# Design review: a minibinder for UPF0102 protein UY41_C0005G0011

The target is UPF0102 protein UY41_C0005G0011, from Candidatus Moranbacteria.

Target sequence: MTKMSPYEGFLHIKMKLFYPAKTNNLNKTGVGGLGEVVAAEYLREKGYRIVETNFRNRIGRQIGEIDIVAYKKDFLVFIEVKSRVWNENFEILPEENITPSKIRKLQKTIQLYIKLHKLWEKKWRLDAVTVIFDKDLKKTKIRHLPDIFI

Starting binder sequence: MSEKEYKKEMKPLQKEMNEINKRRGPYDLKIFNPPKGESQKEDEARYQRLTAKLEEVNKEKDKVDAKMDALYEKYKQ

Backbone model:
């Protein structure tokens, strides 16, 4: 007997409220934006206080990005959000894997964030949240990996 | 307790935590980077298998976390 995650399906109604009308046939960036909204709502329901979304800043020649910055009590939590969609054949649509270089870039961006906001004394961690949509973008499954180690 | 004593007692716990995290990292990466072409059923089965392995490692991590927390509370009092 397979036990379902308590987070499966609980955002179904909220998904309708946050689904943009004009993204029905758009590229994966539209789904990525929806996934970040879903992740933020999930985190709020779990007691996280969202401080900032979509932080961007230069790190040398590149742009560093952090999807969500939040607090859980006194813990500063940086969240990487990954959105995925099941197709009509119940396959996960292809996405690029996260490489060690992408992870190092995220770590550099986190350090920049800490410097800019003078948060050197704060305990912090990096979390991953994967939001998996069905093909109709009506149901979601959320996988939350706290404190990922790289 | 002094800051010096705290740091001395915390160091081996931090080392133990780092070793635990090294065992955890490969499972995190596998969960985060699923293979292409899996069915939903195959992906769920792999996720359950990998998270079960993470839970085993996390039990060890929880024990070390509790020791680190207790030491911090002793230091702050």
């Amino acid at each position: 007997m397979t036990k379902m995650s308590p987070y499966e399906g609980f955002l179904h109604i909220k998904m309708k409220l946050f689904y943009p009308a004009k993204t029905n046939n758009l590229n994966k960036t539209g789904v990525g934006g929806l996934g970040e909204v879903v992740a933020a709502e999930y985190l709020r329901e779990k007691g996280y206080r969202i401080v900032e979304t979509n932080f961007r800043n230069r790190i040398g020649r590149q742009i560093g990005e952090i999807d969500i910055v939040a607090y859980k009590k006194d813990f500063l939590v940086f969240i990487e959000v990954k959105s995925r969609v099941w197709n009509e054949n119940f396959e996960i649509l292809p996405e690029e894997n996260i490489t060690p270089s992408k992870i190092r870039k995220l770590q550099k961006t986190i350090q920049l964030y800490i410097k800019l906001h003078k948060l050197w004394e704060k305990k912090w961690r990096l979390d991953a949240v994967t939001v998996i949509f069905d093909k109709d973008l009506k149901k979601t499954k959320i996988r939350h990996l706290p404190d990922i180690f790289i | 307790m002094s800051e010096k004593e705290y740091k001395k007692e915390m160091k081996p716990l931090q080392k133990e935590m780092n070793e635990i995290n090294k065992r955890r990292g490969p499972y995190d990466l596998k969960i985060f980077n699923p293979p292409k072409g899996e069915s939903q059923k195959e992906d769920e089965a792999r996720y359950q298998r990998l998270t079960a392995k993470l839970e085993e490692v996390n039990k060890e991590k929880d024990k070390v976390d509790a020791k680190m927390d207790a030491l911090y509370e002793k230091y702050k009092q």

Every statement about binding here comes from a prediction, and the structures, like the outcomes, are computed rather than measured.

## Trial 1: N21L

The swap N21L, in the binder's first helix, leaves computed binding about level. Leucine rests against target F149 just as asparagine does, so a greasier side chain finds no new partner. Elsewhere, binder Q40 loses its backbone hydrogen bond with target F90, and binder D43 leaves target I92. The starting design remains the running best.

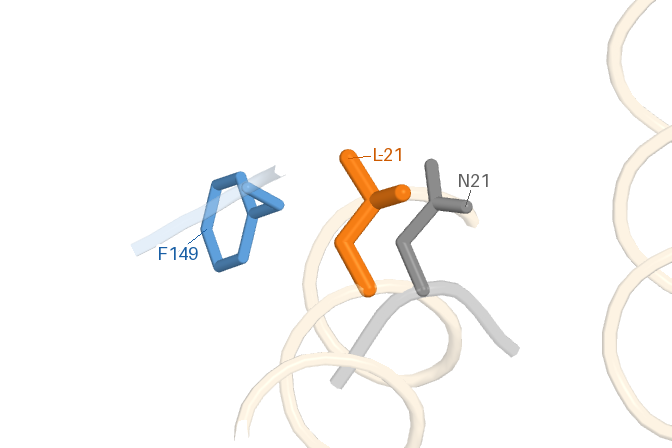
Binder swap N21L beside target F149, with the old side chain in gray, the new one in orange and the target in blue. In every panel, a dashed line is a polar contact in that particular model; the text goes by what most predictions agree on, which may be fewer bonds.

## Trial 2: Y47L and K61R

With Y47L and K61R in the second helix, the design is far less likely to bind, by the model. In the running best, binder Y47 lies against target R143, and binder K61 forms a salt bridge with target D147. The variant cannot be placed reliably, and the two effects cannot be separated. Neither swap is kept.

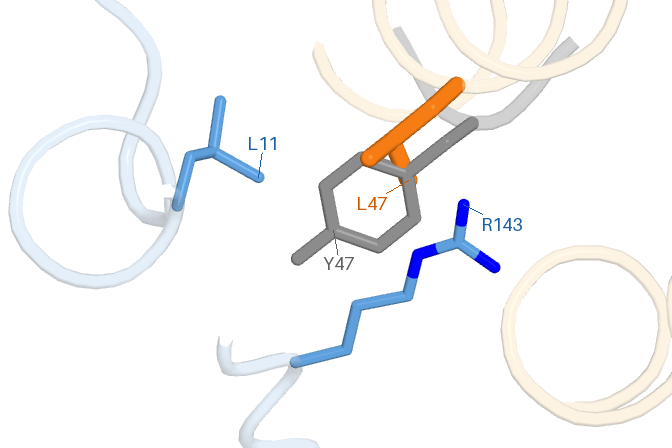
Binder swap Y47L with target L11 and R143.

## Trial 3: F32K and E38D

Pairing F32K, at the end of the first helix, with E38D in the following loop lowers computed binding, and both are dropped. Binder F32 sits against nonpolar target I98 and A128, whereas binder E38 only grazes the target around W86 and F90. The variant has no dependable pose, but a charge in that nonpolar patch is a plausible cause.

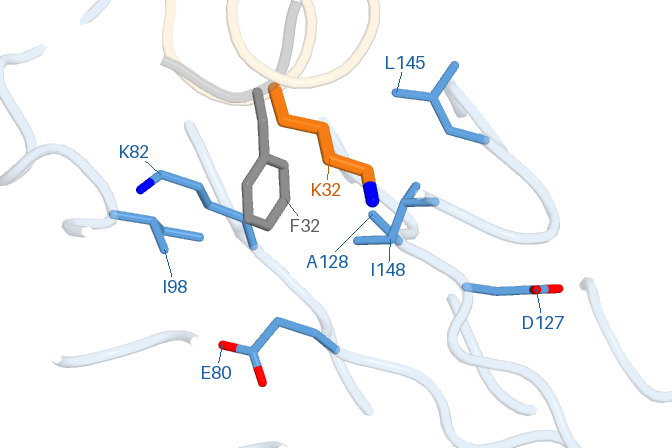
Binder swap F32K, laid onto the earlier pose, with target K82, I98, A128, L145 and I148.

## Trial 4: Y47R

Computed binding falls sharply with Y47R alone, so the tyrosine stays. Its ring lies along R143 in a target strand, and arginine would replace that packing with a meeting of positive charges. Repulsion and loss of the ring may both contribute, though the model offers no trustworthy arrangement to inspect.

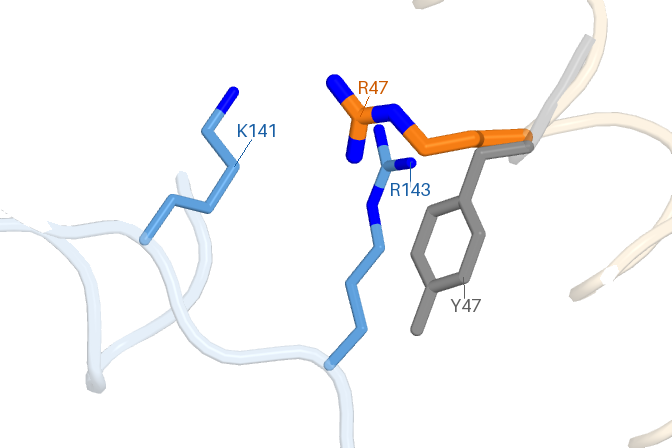
Binder swap Y47R, laid onto the earlier pose, near target K141 and R143.

## Trial 5: F32D

F32D makes the design far less likely to bind, by the model, and is discarded. No reliable pose emerges. Aspartate probably fails to cover target I98 and A128 as phenylalanine does, and its charge is costly to remove from water.

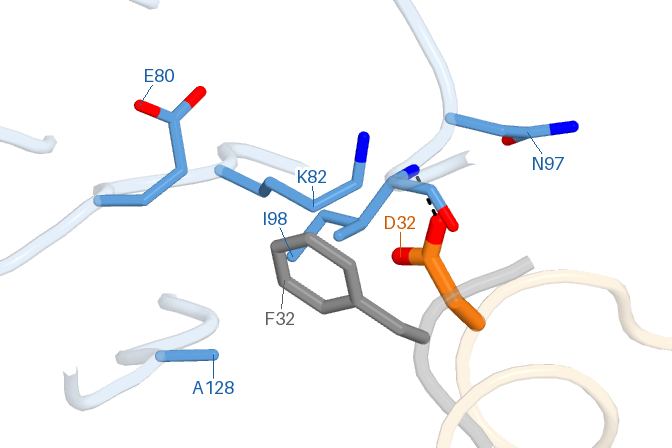
Binder swap F32D among target E80, K82, N97, I98 and A128.

## Trial 6: F32L

Computed binding rises sharply with F32L, which becomes the running best. Leucine keeps the contacts with target I98 and A128 and adds target L145 and I148. Binder Y47 also gains a hydrogen bond to the backbone of target Y7. The patch appears to suit a nonpolar side chain, and a branched one may fit its contours better than a flat ring.

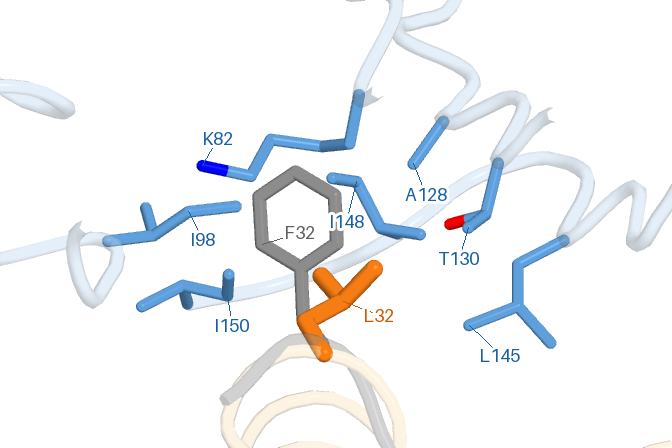
Binder swap F32L among target I98, A128, L145 and I148.

## Trial 7: N33L

In the binder's loop, N33L sends computed binding far down and is not kept. Asparagine touches target N97 and hydrogen bonds to the backbone of target I98. Leucine keeps the touch, but its side chain cannot make the bond. The binder shifts and its Y47 loses the bond to target Y7, suggesting that the asparagine helps position the whole binder.

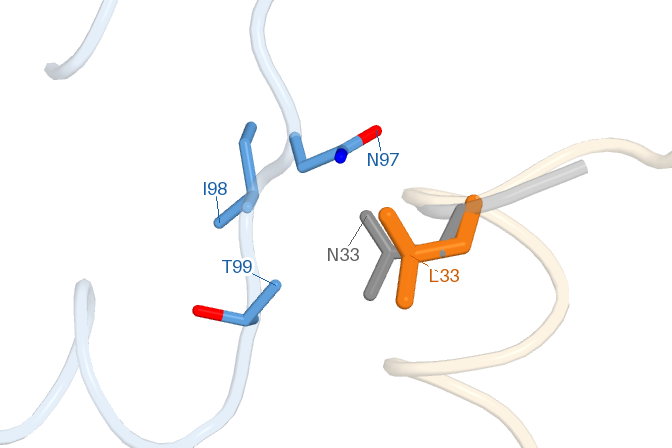
Binder swap N33L beside target N97, I98 and T99.

## Trial 8: Y47G

After Y47G, the model finds binding far less likely, and the running best stands. Tyrosine lies against target E8 and R143 and bonds to the backbone of target Y7, which glycine only brushes. The pose moves, and binder E44 loses its salt bridge to target R143. A new contact between binder T51 and target P6 apparently cannot make up for the missing ring.

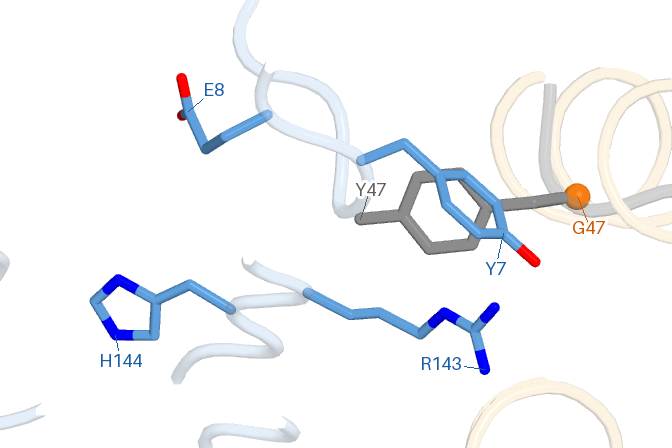
Binder swap Y47G with target Y7, E8, R143 and H144.

## Trial 9: N33W

N33W brings a large drop in computed binding, so asparagine is retained. The binder adopts a different pose, with tryptophan against target K82, R84, F90, I92, T130 and I132 instead of N97 and I98. As with leucine, the hydrogen bond to the target backbone disappears, and broad new packing seems to be no substitute.

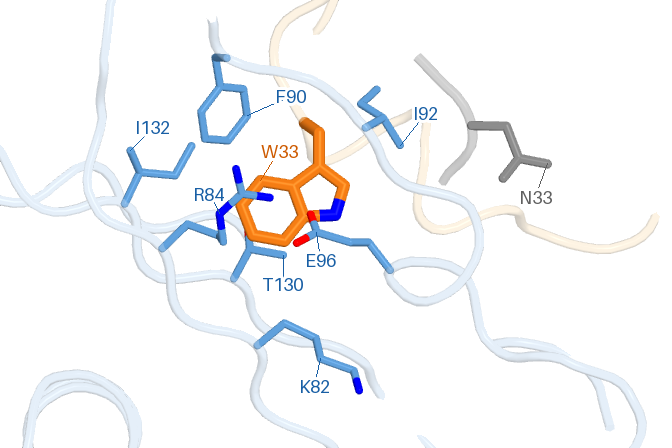
Binder swap N33W, with the old binder laid onto the new pose, among target K82, R84, F90, I92, T130 and I132.

## Trial 10: D28F and E55D

Together, D28F in the first helix and E55D in the second make the design more likely to bind, by the model. Both join F32L in the running best. Binder D28 touches target I148 and bonds to the backbone of F149, whereas phenylalanine spreads over target L145, I148 and F149. Binder position 55 goes from skimming target P6 and Y7 to no lasting contact.

The added nonpolar packing is the likelier explanation, although neither swap is tested alone. The gain comes despite a shift in pose and the loss of binder Y47's bond to target Y7.

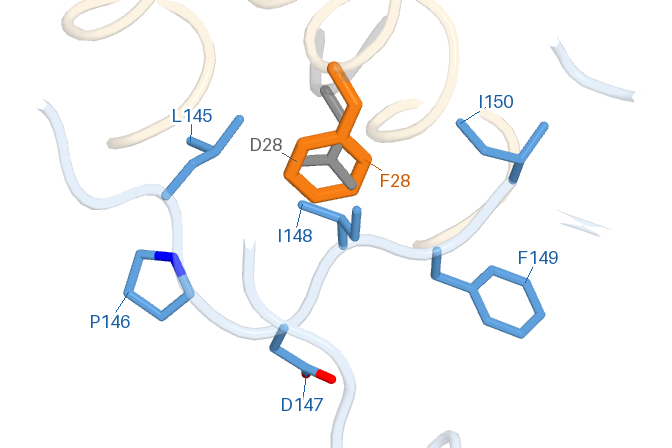
Binder swap D28F along target L145 through I150.

## Trial 11: N21F and D65A

Computed binding goes down with N21F in the first helix and D65A in the second, and neither carries forward. Binder N21 has no steady partner by now, and phenylalanine reaches target F149. Alanine gives up binder D65's faint contact with target M1 and T2. Meanwhile binder K61 loses its salt bridge to target D147, which may outweigh the new aromatic contact.

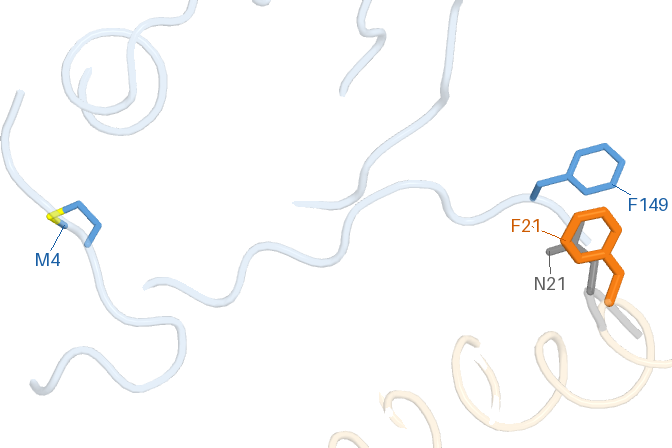
Binder swap N21F with target M4 and F149.

## Trial 12: Q14R and G25K

Q14R and G25K, both in the first helix, leave the design about as likely to bind, by the model, and the running best is unchanged. Binder position 14 has no regular target partner in either form. At binder position 25, lysine leans on target F149, which glycine hardly reaches, and the pose shifts. The extra contact brings no evident net benefit.

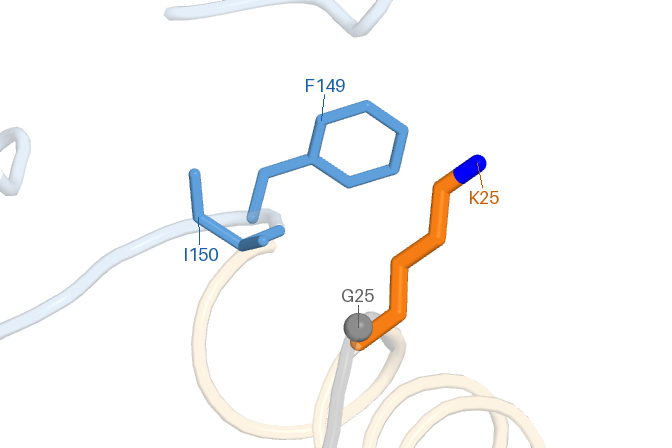
Binder swap G25K beside target F149 and I150.

## Trial 13: G25S and E60D

Computed binding goes up with G25S in the first helix and E60D in the second, and both enter the running best. Their own contacts do not explain it: serine only skims target I150, as glycine does F149, and binder position 60 has no steady partner before or after.

The pose shifts, however. Binder R24 and Y47 regain hydrogen bonds to the backbones of target P146 and Y7, respectively, and binder L32 again meets target I148, while binder F28 leaves target F149. The benefit may therefore be indirect, and it cannot be assigned to either swap.

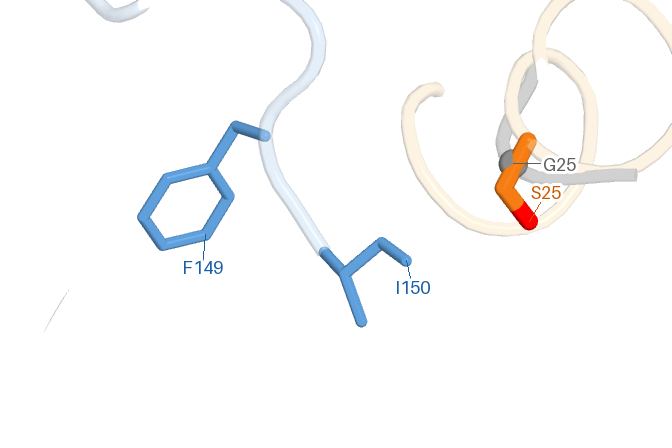
Binder swap G25S beside target F149 and I150.

## Trial 14: R24M and F28D

The model rates binding far less likely once R24M and F28D alter the first helix, and both are rejected. Methionine cannot make binder R24's hydrogen bonds to the backbone of target P146 and D147, and aspartate removes the ring lying on target I148 and I150. Earlier designs dock with D28, so its return alone may not explain why this variant has no credible pose.

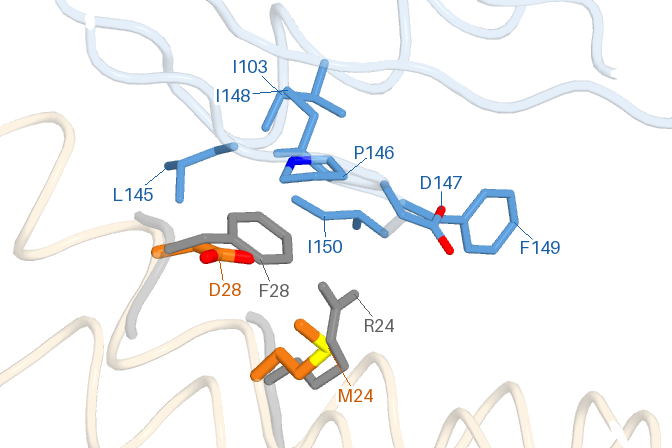
Binder swaps F28D and R24M, laid onto the earlier pose, with target I103 and L145 through I150.

## Trial 15: L32N and E38K

Combining L32N with E38K cuts computed binding steeply, and the running best holds. Binder L32 nestles among target I98, A128, L145 and I148, while binder E38 scarcely meets target N89. The variant's placement is uncertain. A polar amide in the nonpolar patch is the likelier culprit, in line with F32D, but E38K is not tested separately.

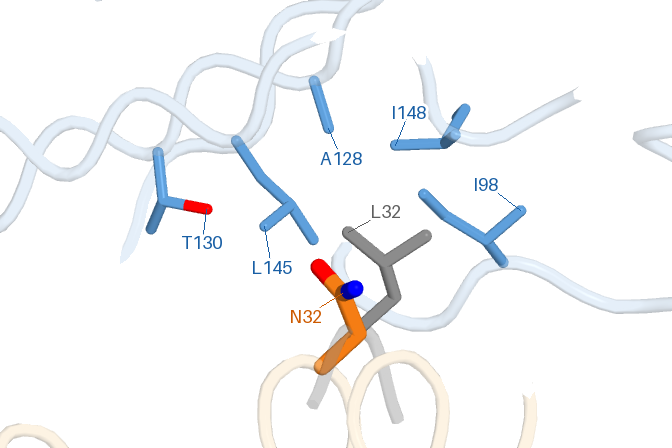
Binder swap L32N among target I98, A128, T130, L145 and I148.

## Trial 16: Q48R and K61E

Q48R and K61E, both in the second helix, drive computed binding far down and are set aside. Binder Q48 hydrogen bonds to target E8, and binder K61 forms a salt bridge with target D147. Glutamate would turn that attraction into repulsion, a reasonable suspect, though without a reliable pose or separate trials the cause stays open.

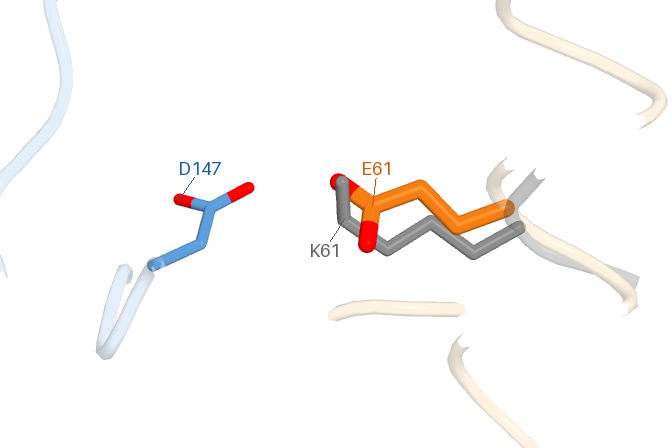
Binder swap K61E, laid onto the earlier pose, with target D147.

## Trial 17: G37Y and D43Y

With G37Y in the loop and D43Y in the second helix, the design is less likely to bind, by the model, and neither swap is kept. Binder Y37 reaches target E91, binder Y43 lies against target W86, F90 and I132, and binder P34 picks up target R84. However, binder D43 already touches W86, and its salt bridges to target R84 and R143 are lost. That charge pairing may be worth more than the added packing.

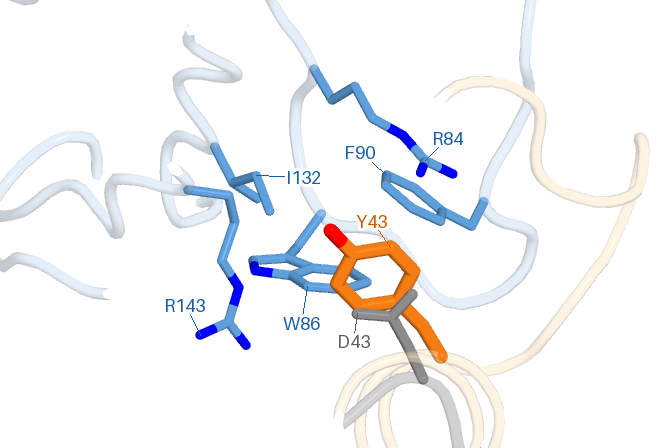
Binder swap D43Y among target R84, W86, F90, I132 and R143.

## Trial 18: E44D

E44D, in the second helix, makes little difference to computed binding, so the running best keeps glutamate. Either acid forms salt bridges with target K141 and R143 while sitting near the like charge of target E8. The position seems to tolerate a shorter side chain when the charge is preserved.

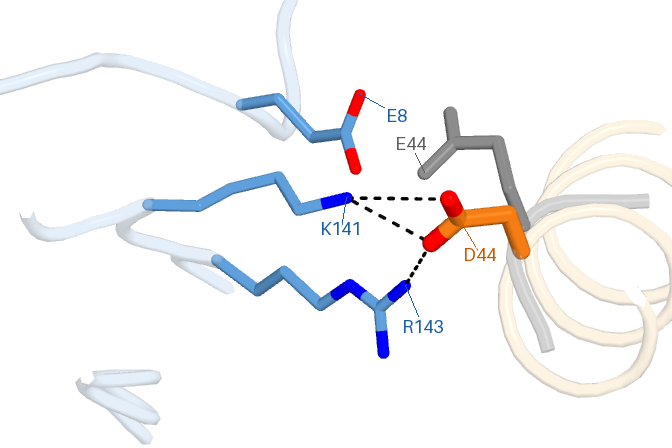
Binder swap E44D with target E8, K141 and R143.

## The final design and what the target wants

The overall best is the design from trial 13, carrying G25S, D28F, F32L, E55D and E60D. By the model, it is far more likely to bind than the start, and its interface is predicted with confidence.

Final binder sequence: MSEKEYKKEMKPLQKEMNEINKRRSPYFLKILNPPKGESQKEDEARYQRLTAKLDEVNKDKDKVDAKMDALYEKYKQ

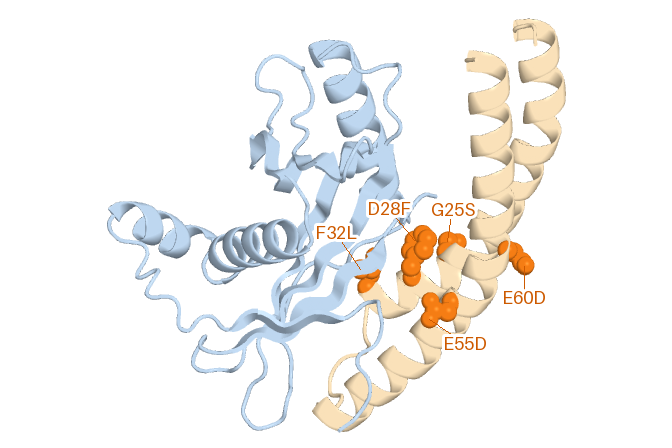
The whole final complex, with the target in pale blue, the binder in pale orange and the side chains that differ from the start as orange spheres.

The predictions favor nonpolar side chains where the first helix crosses the target's hydrophobic surface. Leucine at binder position 32, against target I98, A128, L145 and I148, is the only gain traced to a single swap. Binder F28 extends that packing over target I148 and I150, with the untested binder L29 and I31 alongside. Both alternatives to binder N33 fare much worse, pointing to a small polar side chain that bonds to the backbone of target I98. Binder position 47 favors tyrosine, set against target E8 and R143.

Around these, the predictions favor complementary polar groups: acids at binder 43 and 44 facing target R84, K141 and R143, lysine at binder 61 facing target D147, and arginine at binder 24 reaching the backbone of target P146 and D147. The evidence for positions 24, 28, 43 and 61 comes from paired swaps and is less certain. In the final pose, binder T51, L54, D55 and N58 also gather around target Y7, though no trial isolates their contribution.

The changes to avoid, by the model, are charged or polar residues at binder 32, loss of the tyrosine at 47, and trading the hydrogen bond at 33 or the salt bridges for bulk. Extra contact with target F149 from binder 21 or 25 shows no predicted benefit in these trials.